Side-chain swaps in a nanobody against a TipAS antibiotic-recognition domain

The site on this Clostridium TipAS antibiotic-recognition domain-containing protein mixes aromatic and aliphatic side chains with charged ones, mostly on helices. A binder has to cover the oily surface without leaving polar groups buried and unpaired. All structures and binding outcomes here are computed, not measured.

Target sequence: MCPLLYTNTNNKEKWGDINQETSEIFKGFAELRNSDPGSEEVQELVRRWQKYITDNFYTCTNEILSGLGLMYVEDERFKENLDKNGEGTAKLMAEAIKIYCSK

Starting nanobody: QVQLVESGGGLVQPGGSLRLSCAASGFNVVDLMLGWYRQAPGKQRELVARFSPIFGTEYADSVKGRFTISGDNAKNTVYLQMNSLKPEDTAVYYCNALALRLGRRPYIADYWGQGTQVTVSS

Folding the sequences together gives this model.
Amino acid sequence: MCPLLYTNTNNKEKWGDINQETSEIFKGFAELRNSDPGSEEVQELVRRWQKYITDNFYTCTNEILSGLGLMYVEDERFKENLDKNGEGTAKLMAEAIKIYCSK
Amino acid sequence: QVQLVESGGGLVQPGGSLRLSCAASGFNVVDLMLGWYRQAPGKQRELVARFSPIFGTEYADSVKGRFTISGDNAKNTVYLQMNSLKPEDTAVYYCNALALRLGRRPYIADYWGQGTQVTVSS
């Protein structure tokens, strides 16, 4: 039975601005937004993203991560925020996550 | 099923403060975004503050510097600290949670509380 809020309450809670690791990851995706989603460089960003969520919020299984990737392009609130880093960032993340979770 | 219940609203003078609470109950969800919206009579519901793991915190320009969203994961509670309140802050305030539901086909579920009235007047 999972609580509504974040289940990993033993990690540091992040209710302020995003930290430097998140910023570096988003900038990385944005810089590579026209690149191959399956490239080693893009796939490493997905691994770092999954680890960041897991370490700080909740255990981000590949099932959860796959669902997140789908929602990054289907939900306007998520898509708009990701694409503030550059148009196409959400699309790259979604495609890269799909490849990552299929391995 | 997931329930969100707001509390802490009331009548306050301009310049005053209130702290809204949103107690969450429910099961088997992954929280993607938590937020507060408000709706004044005859107006559309508007974003006040929201938080997500991936984007951090976002505030409406009209409340930036005066309002603070926070949470207590152990209590499954989200807060909105409202300082330096103005008459134009008068509205019903709603708690909102955007959650990923897993299963055969993952989808995003959008949950809303009942609202709590905030009235700022002399």

Numbering is sequential along each chain and follows no antibody scheme. Each mutant carries swaps in the binder and is made from the reference, the best design so far.

With leucine 32 to isoleucine, proline 53 to isoleucine and phenylalanine 55 to glycine, the nanobody is predicted to bind more tightly. Binder Ile53, in CDR2, keeps target Tyr6 and Phe57 and adds Trp49 and the target's own Ile53. In CDR1, Ile32 adds target Met71, while Gly55 in CDR2 gives up target Phe78 and Leu82. The new nonpolar contacts may outweigh that loss, though no swap is isolated. This mutant becomes the reference.

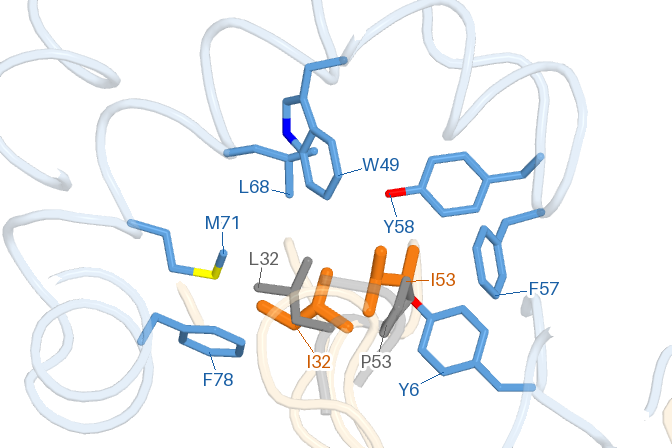
Proline 53 and leucine 32 to isoleucine, with old side chains gray, new ones orange, and target residues including Trp49, Phe57 and Met71 blue. Here and below, any dashes link polar atoms that lie close in one sampled model; a bond that most other predictions lack is treated as absent in the text.

Combining phenylalanine 27 to threonine, valine 30 to tyrosine and phenylalanine 51 to leucine is a predicted loss for binding. Position 27 lets go of target Pro3, and position 51 keeps target Trp15 but loses Tyr6 and Phe57, suggesting that the smaller side chains lack reach. Binder Tyr30 finds no new partner.

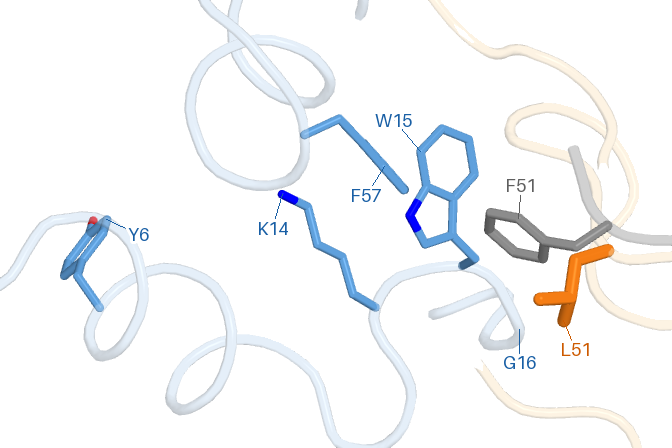
Phenylalanine 51 to leucine, near target Tyr6, Trp15 and Phe57.

The set of asparagine 28 to valine, phenylalanine 51 to leucine and isoleucine 53 to tyrosine appears highly detrimental to predicted binding. Binder Tyr53 hydrogen-bonds to target Tyr58, but the pose shifts, Leu51 again keeps only target Trp15, and contacts elsewhere disappear. The tyrosine may be too bulky.

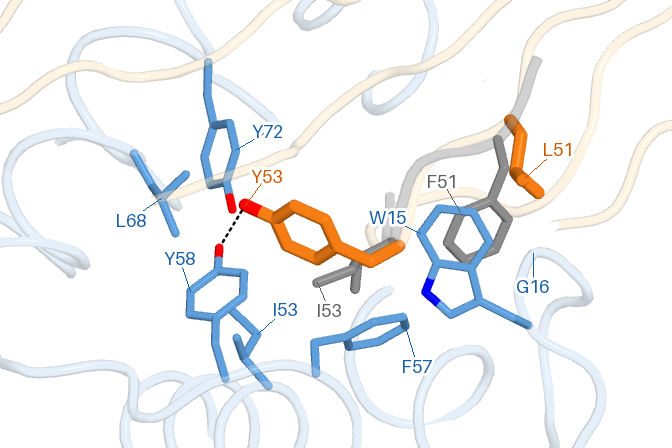
Isoleucine 53 to tyrosine and phenylalanine 51 to leucine, near target Trp15, Phe57 and Tyr58.

Here isoleucine 54 to leucine, leucine 98 to valine and proline 106 to tyrosine lower predicted binding. Position 54 stays in a pocket of target Phe26, Trp49, Tyr72, Phe78 and Leu82. In CDR3, position 98 keeps its partners and Tyr106 adds target Glu63, so the contacts do not explain the loss.

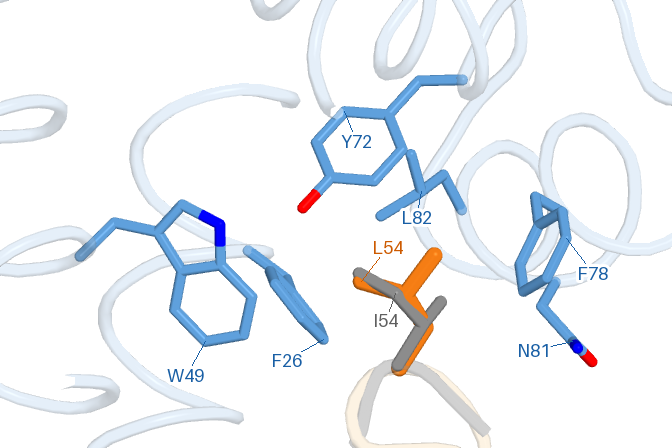
Isoleucine 54 to leucine, among target Phe26, Trp49 and Phe78.

If the binder takes arginine 50 to lysine, isoleucine 54 to arginine and glycine 56 to leucine, it is expected to bind far less strongly. No reliable complex emerges. A charge in the aromatic pocket is a plausible cause, although the other CDR2 swaps may contribute.

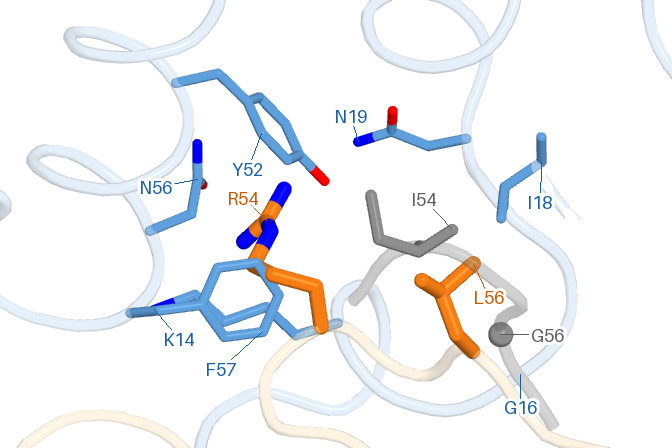
Isoleucine 54 to arginine and glycine 56 to leucine, laid onto the reference pose near target Gly16, Ile18 and Phe57.

With leucine 34 to methionine, threonine 57 to isoleucine and isoleucine 108 to threonine, the nanobody is predicted to bind much like the reference, which stays in place. Position 34 trades target Leu5, Tyr6 and Trp15 for Leu4, position 57 trades its hydrogen bond to target Gly16 for contact with Trp15, and position 108 keeps target Met71. These exchanges may cancel.

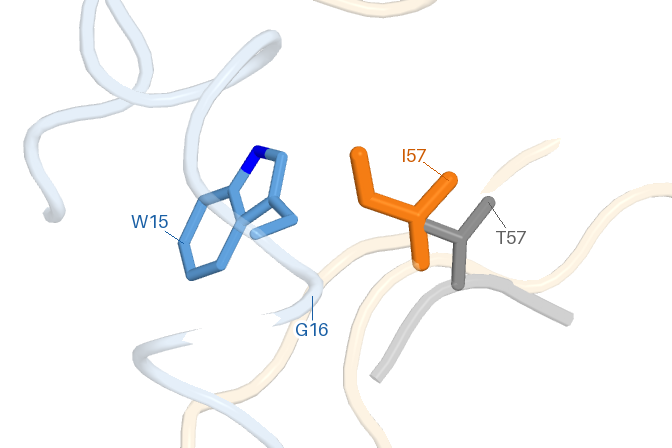
Threonine 57 to isoleucine, beside target Trp15 and Gly16.

Leucine 100 to proline is a computed loss for binding. This CDR3 residue leaves target Gly67 and Leu68 for Met71, and the pose shifts, costing CDR1 and CDR2 some contacts. Leucine probably covers the helix surface at the glycine better than short, rigid proline can.

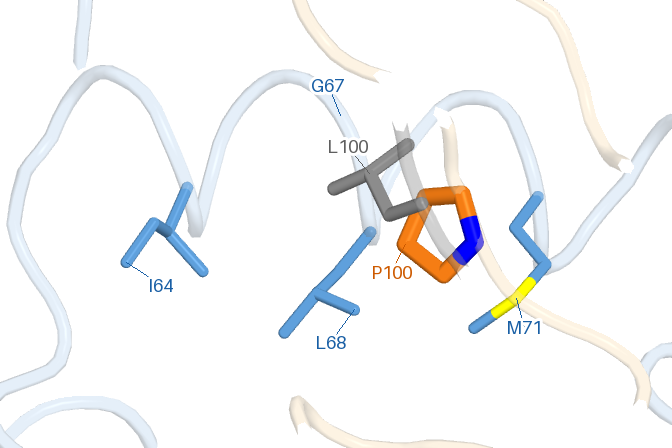
Leucine 100 to proline, near target Gly67, Leu68 and Met71.

Isoleucine 54 to valine appears beneficial to modelled binding. Valine keeps the same pocket partners, and binder Glu58 gains a hydrogen bond to target Asn81. The smaller branched side chain may let CDR2 settle more favorably. This mutant becomes the reference.

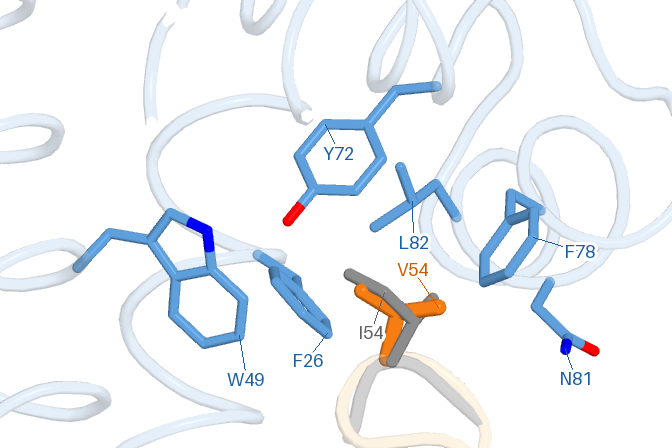
Isoleucine 54 to valine, among target Trp49, Phe78 and Asn81.

Here threonine 57 to isoleucine keeps predicted binding steady, and the reference is unchanged. Both residues lie against target Trp15 and Gly16, and losing the backbone hydrogen bond to Gly16 seems to cost little.

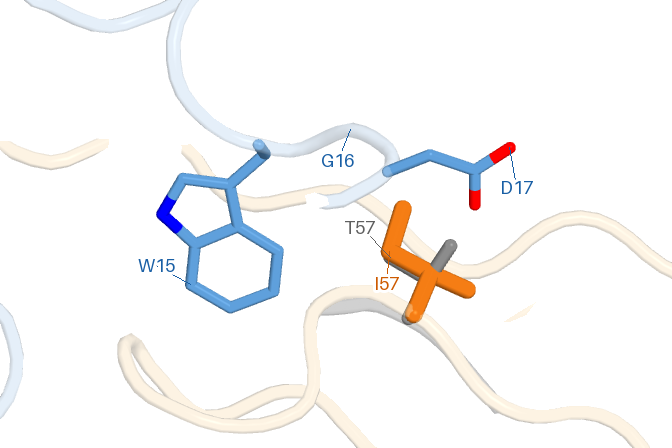
Threonine 57 to isoleucine, near target Trp15, Gly16 and Asp17.

If the binder takes aspartate 31 to lysine, glutamate 58 to valine and leucine 102 to isoleucine, it is expected to bind less strongly. Binder Lys31 adds target Leu5 but drops a backbone hydrogen bond to Tyr6, and position 102 keeps its partners. Position 58 loses its hydrogen bond to target Asn81 and salt bridge to Lys84, a likely part of the cost.

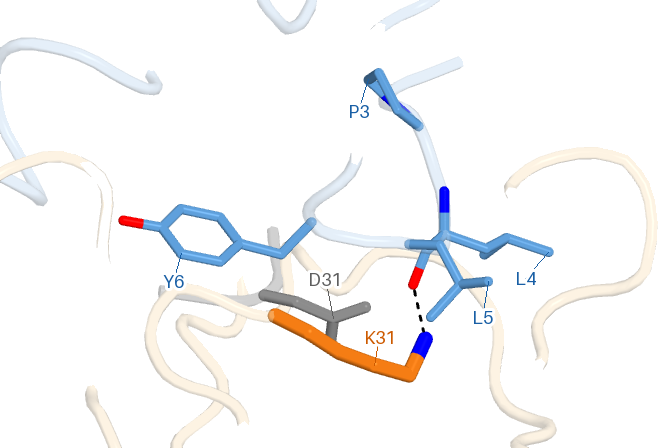
Aspartate 31 to lysine, beside target Leu4, Leu5 and Tyr6.

With proline 106 to valine, the nanobody is predicted to bind more loosely. The residue moves from target Leu70 to Glu63, and CDR1 loses backbone hydrogen bonds to target Tyr6. Proline may hold CDR3 in a shape that suits the wider interface.

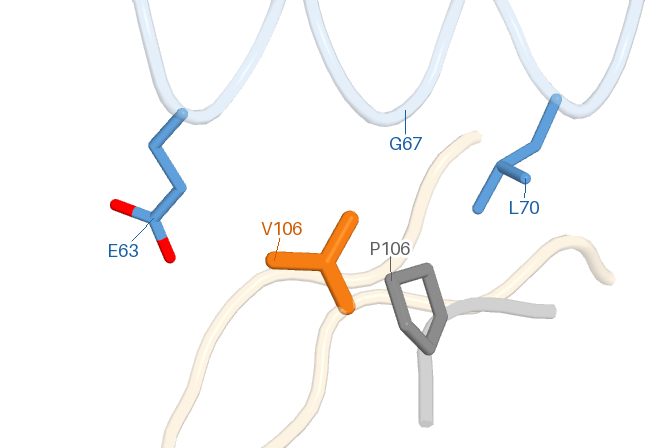
Proline 106 to valine, near target Glu63, Gly67 and Leu70.

Isoleucine 53 to serine is a predicted loss for binding. Serine keeps target Phe57 but loses Tyr6 and Trp49, and is probably too small and polar for this aromatic patch.

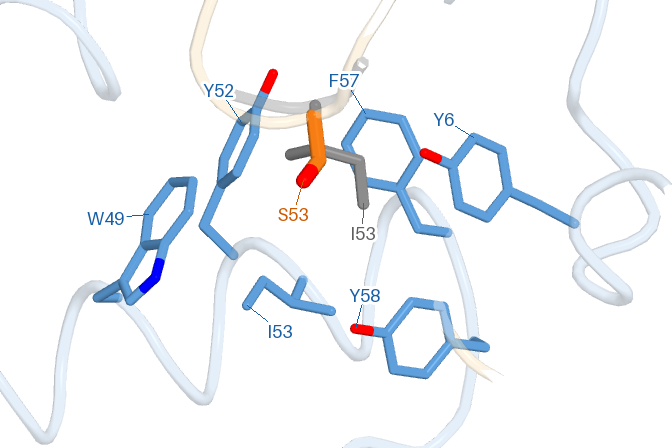
Isoleucine 53 to serine, among target Tyr6, Trp49 and Phe57.

The combination of glycine 56 to asparagine, threonine 57 to alanine and leucine 98 to phenylalanine appears severely detrimental to computed binding. In the reference, Gly56 grazes target Gly16 and Ile18, and binder Leu98 meets target Arg77. Larger residues might crowd either spot, but the mutant has no dependable pose to show this.

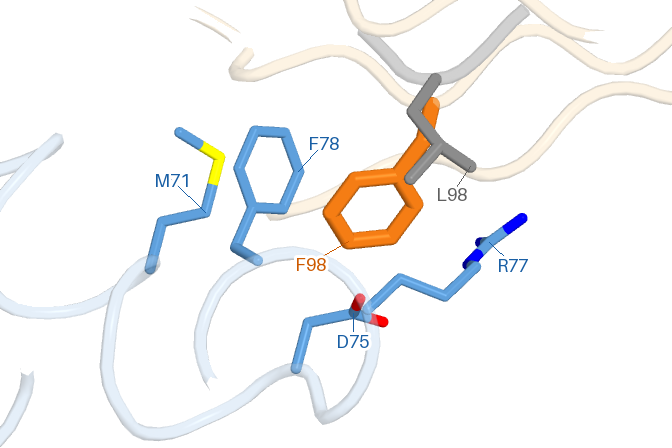
Leucine 98 to phenylalanine, near target Met71, Arg77 and Phe78.

Here glutamate 58 to tyrosine lowers predicted binding. The links to target Asn81 and Lys84 vanish, and the ring finds no lasting partner. This single swap suggests that the carboxylate matters beside the positive lysine.

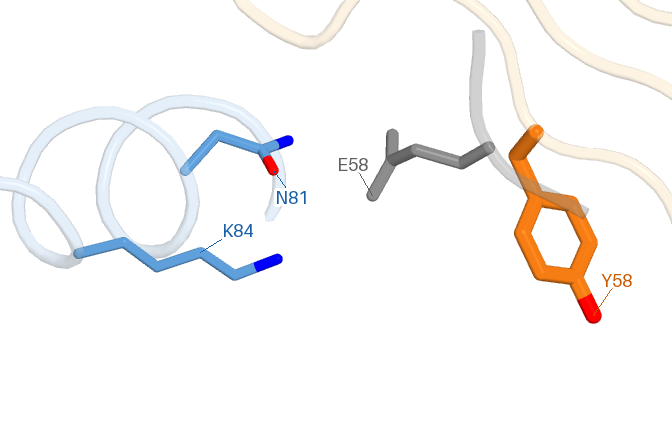
Glutamate 58 to tyrosine, beside target Asn81 and Lys84.

If the binder takes aspartate 31 to leucine, isoleucine 53 to leucine and isoleucine 108 to glycine, it is expected to bind more strongly. Binder Leu53 keeps target Trp49 and Phe57 and exchanges Tyr6 for Leu5 and Ile53. Binder Leu31 offers target Leu4 a nonpolar neighbor, and framework Asn73 gains a hydrogen bond to the Leu4 backbone. Binder Gly108 loses target Asp75 and only brushes Met71. A better fit along the target's N-terminal loop may explain the gain, and all three swaps enter the reference.

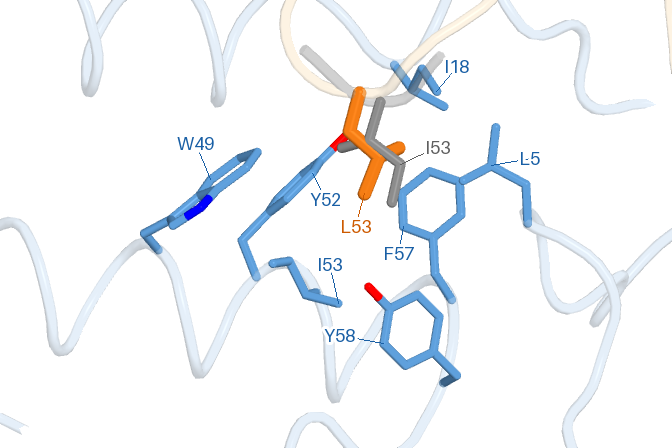
Isoleucine 53 to leucine, among target Leu5, Trp49, Ile53 and Phe57.

Combining methionine 33 to serine, leucine 53 to isoleucine and threonine 57 to isoleucine is a modelled loss for binding. Position 33 loses target Arg77, and position 53 trades target Leu5 and Ile53 for Tyr52. Position 57 keeps target Trp15 and tolerates isoleucine in earlier mutants, so the other swaps are likelier causes.

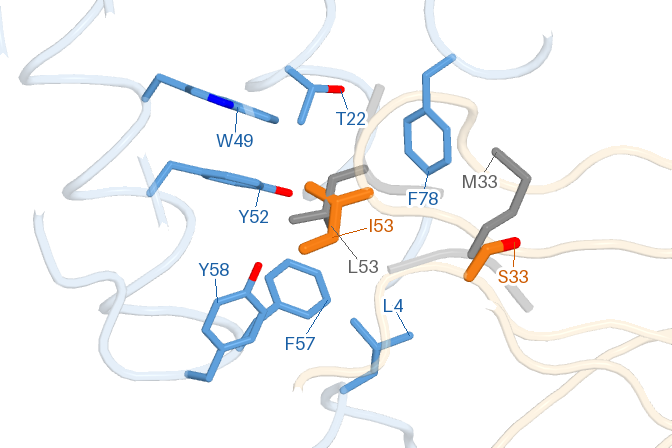
Leucine 53 to isoleucine and methionine 33 to serine, near target Trp49, Tyr52 and Phe78.

Threonine 57 to isoleucine alone is predicted to be binding-neutral. Isoleucine keeps target Trp15 and adds Gly16, while some contacts elsewhere lapse, including the hydrogen bond from binder Asn73. The threonine hydroxyl seems dispensable, and the reference stands.

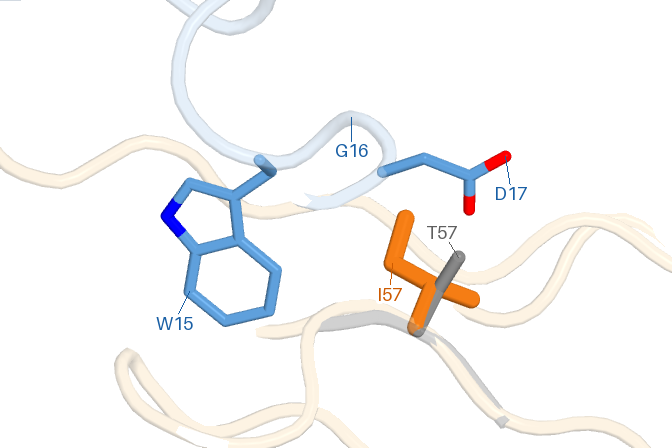
Threonine 57 to isoleucine, alongside target Trp15, Gly16 and Asp17.

The best design carries Leu31, Ile32, Leu53, Val54, Gly55 and Gly108. It is predicted to bind far more strongly than the start, through a confidently modelled interface.

Final sequence: QVQLVESGGGLVQPGGSLRLSCAASGFNVVLIMLGWYRQAPGKQRELVARFSLVGGTEYADSVKGRFTISGDNAKNTVYLQMNSLKPEDTAVYYCNALALRLGRRPYGADYWGQGTQVTVSS

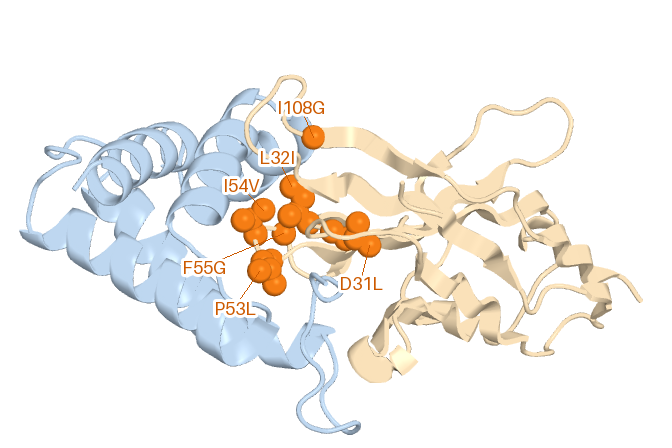
The final complex, with the target pale blue, the binder pale orange and side chains that differ from the start as orange spheres.

The predictions favor an aliphatic core in CDR2, with leucine at 53 against target Trp49 and Phe57 and compact valine at 54 in the aromatic pocket. Around it they favor binder Phe51 on target Trp15 and binder Leu31 on target Leu4, although these, like Leu53, are judged only within combined swaps. In CDR3 they favor keeping Pro106, and Leu100 over target Gly67 and Leu68. At the polar edge they favor binder Glu58 facing target Asn81 and Lys84; the modelled salt bridges from binder Arg105 and Asp110 to target Glu74 and Arg77 remain untested. Position 57 accepts threonine or isoleucine. The predictions disfavor serine at 53, proline at 100, valine at 106 and removal of the charge at 58. Less certainly, because the swaps come in groups, they also disfavor a charge at 54 and added bulk at 53, 56 or 98.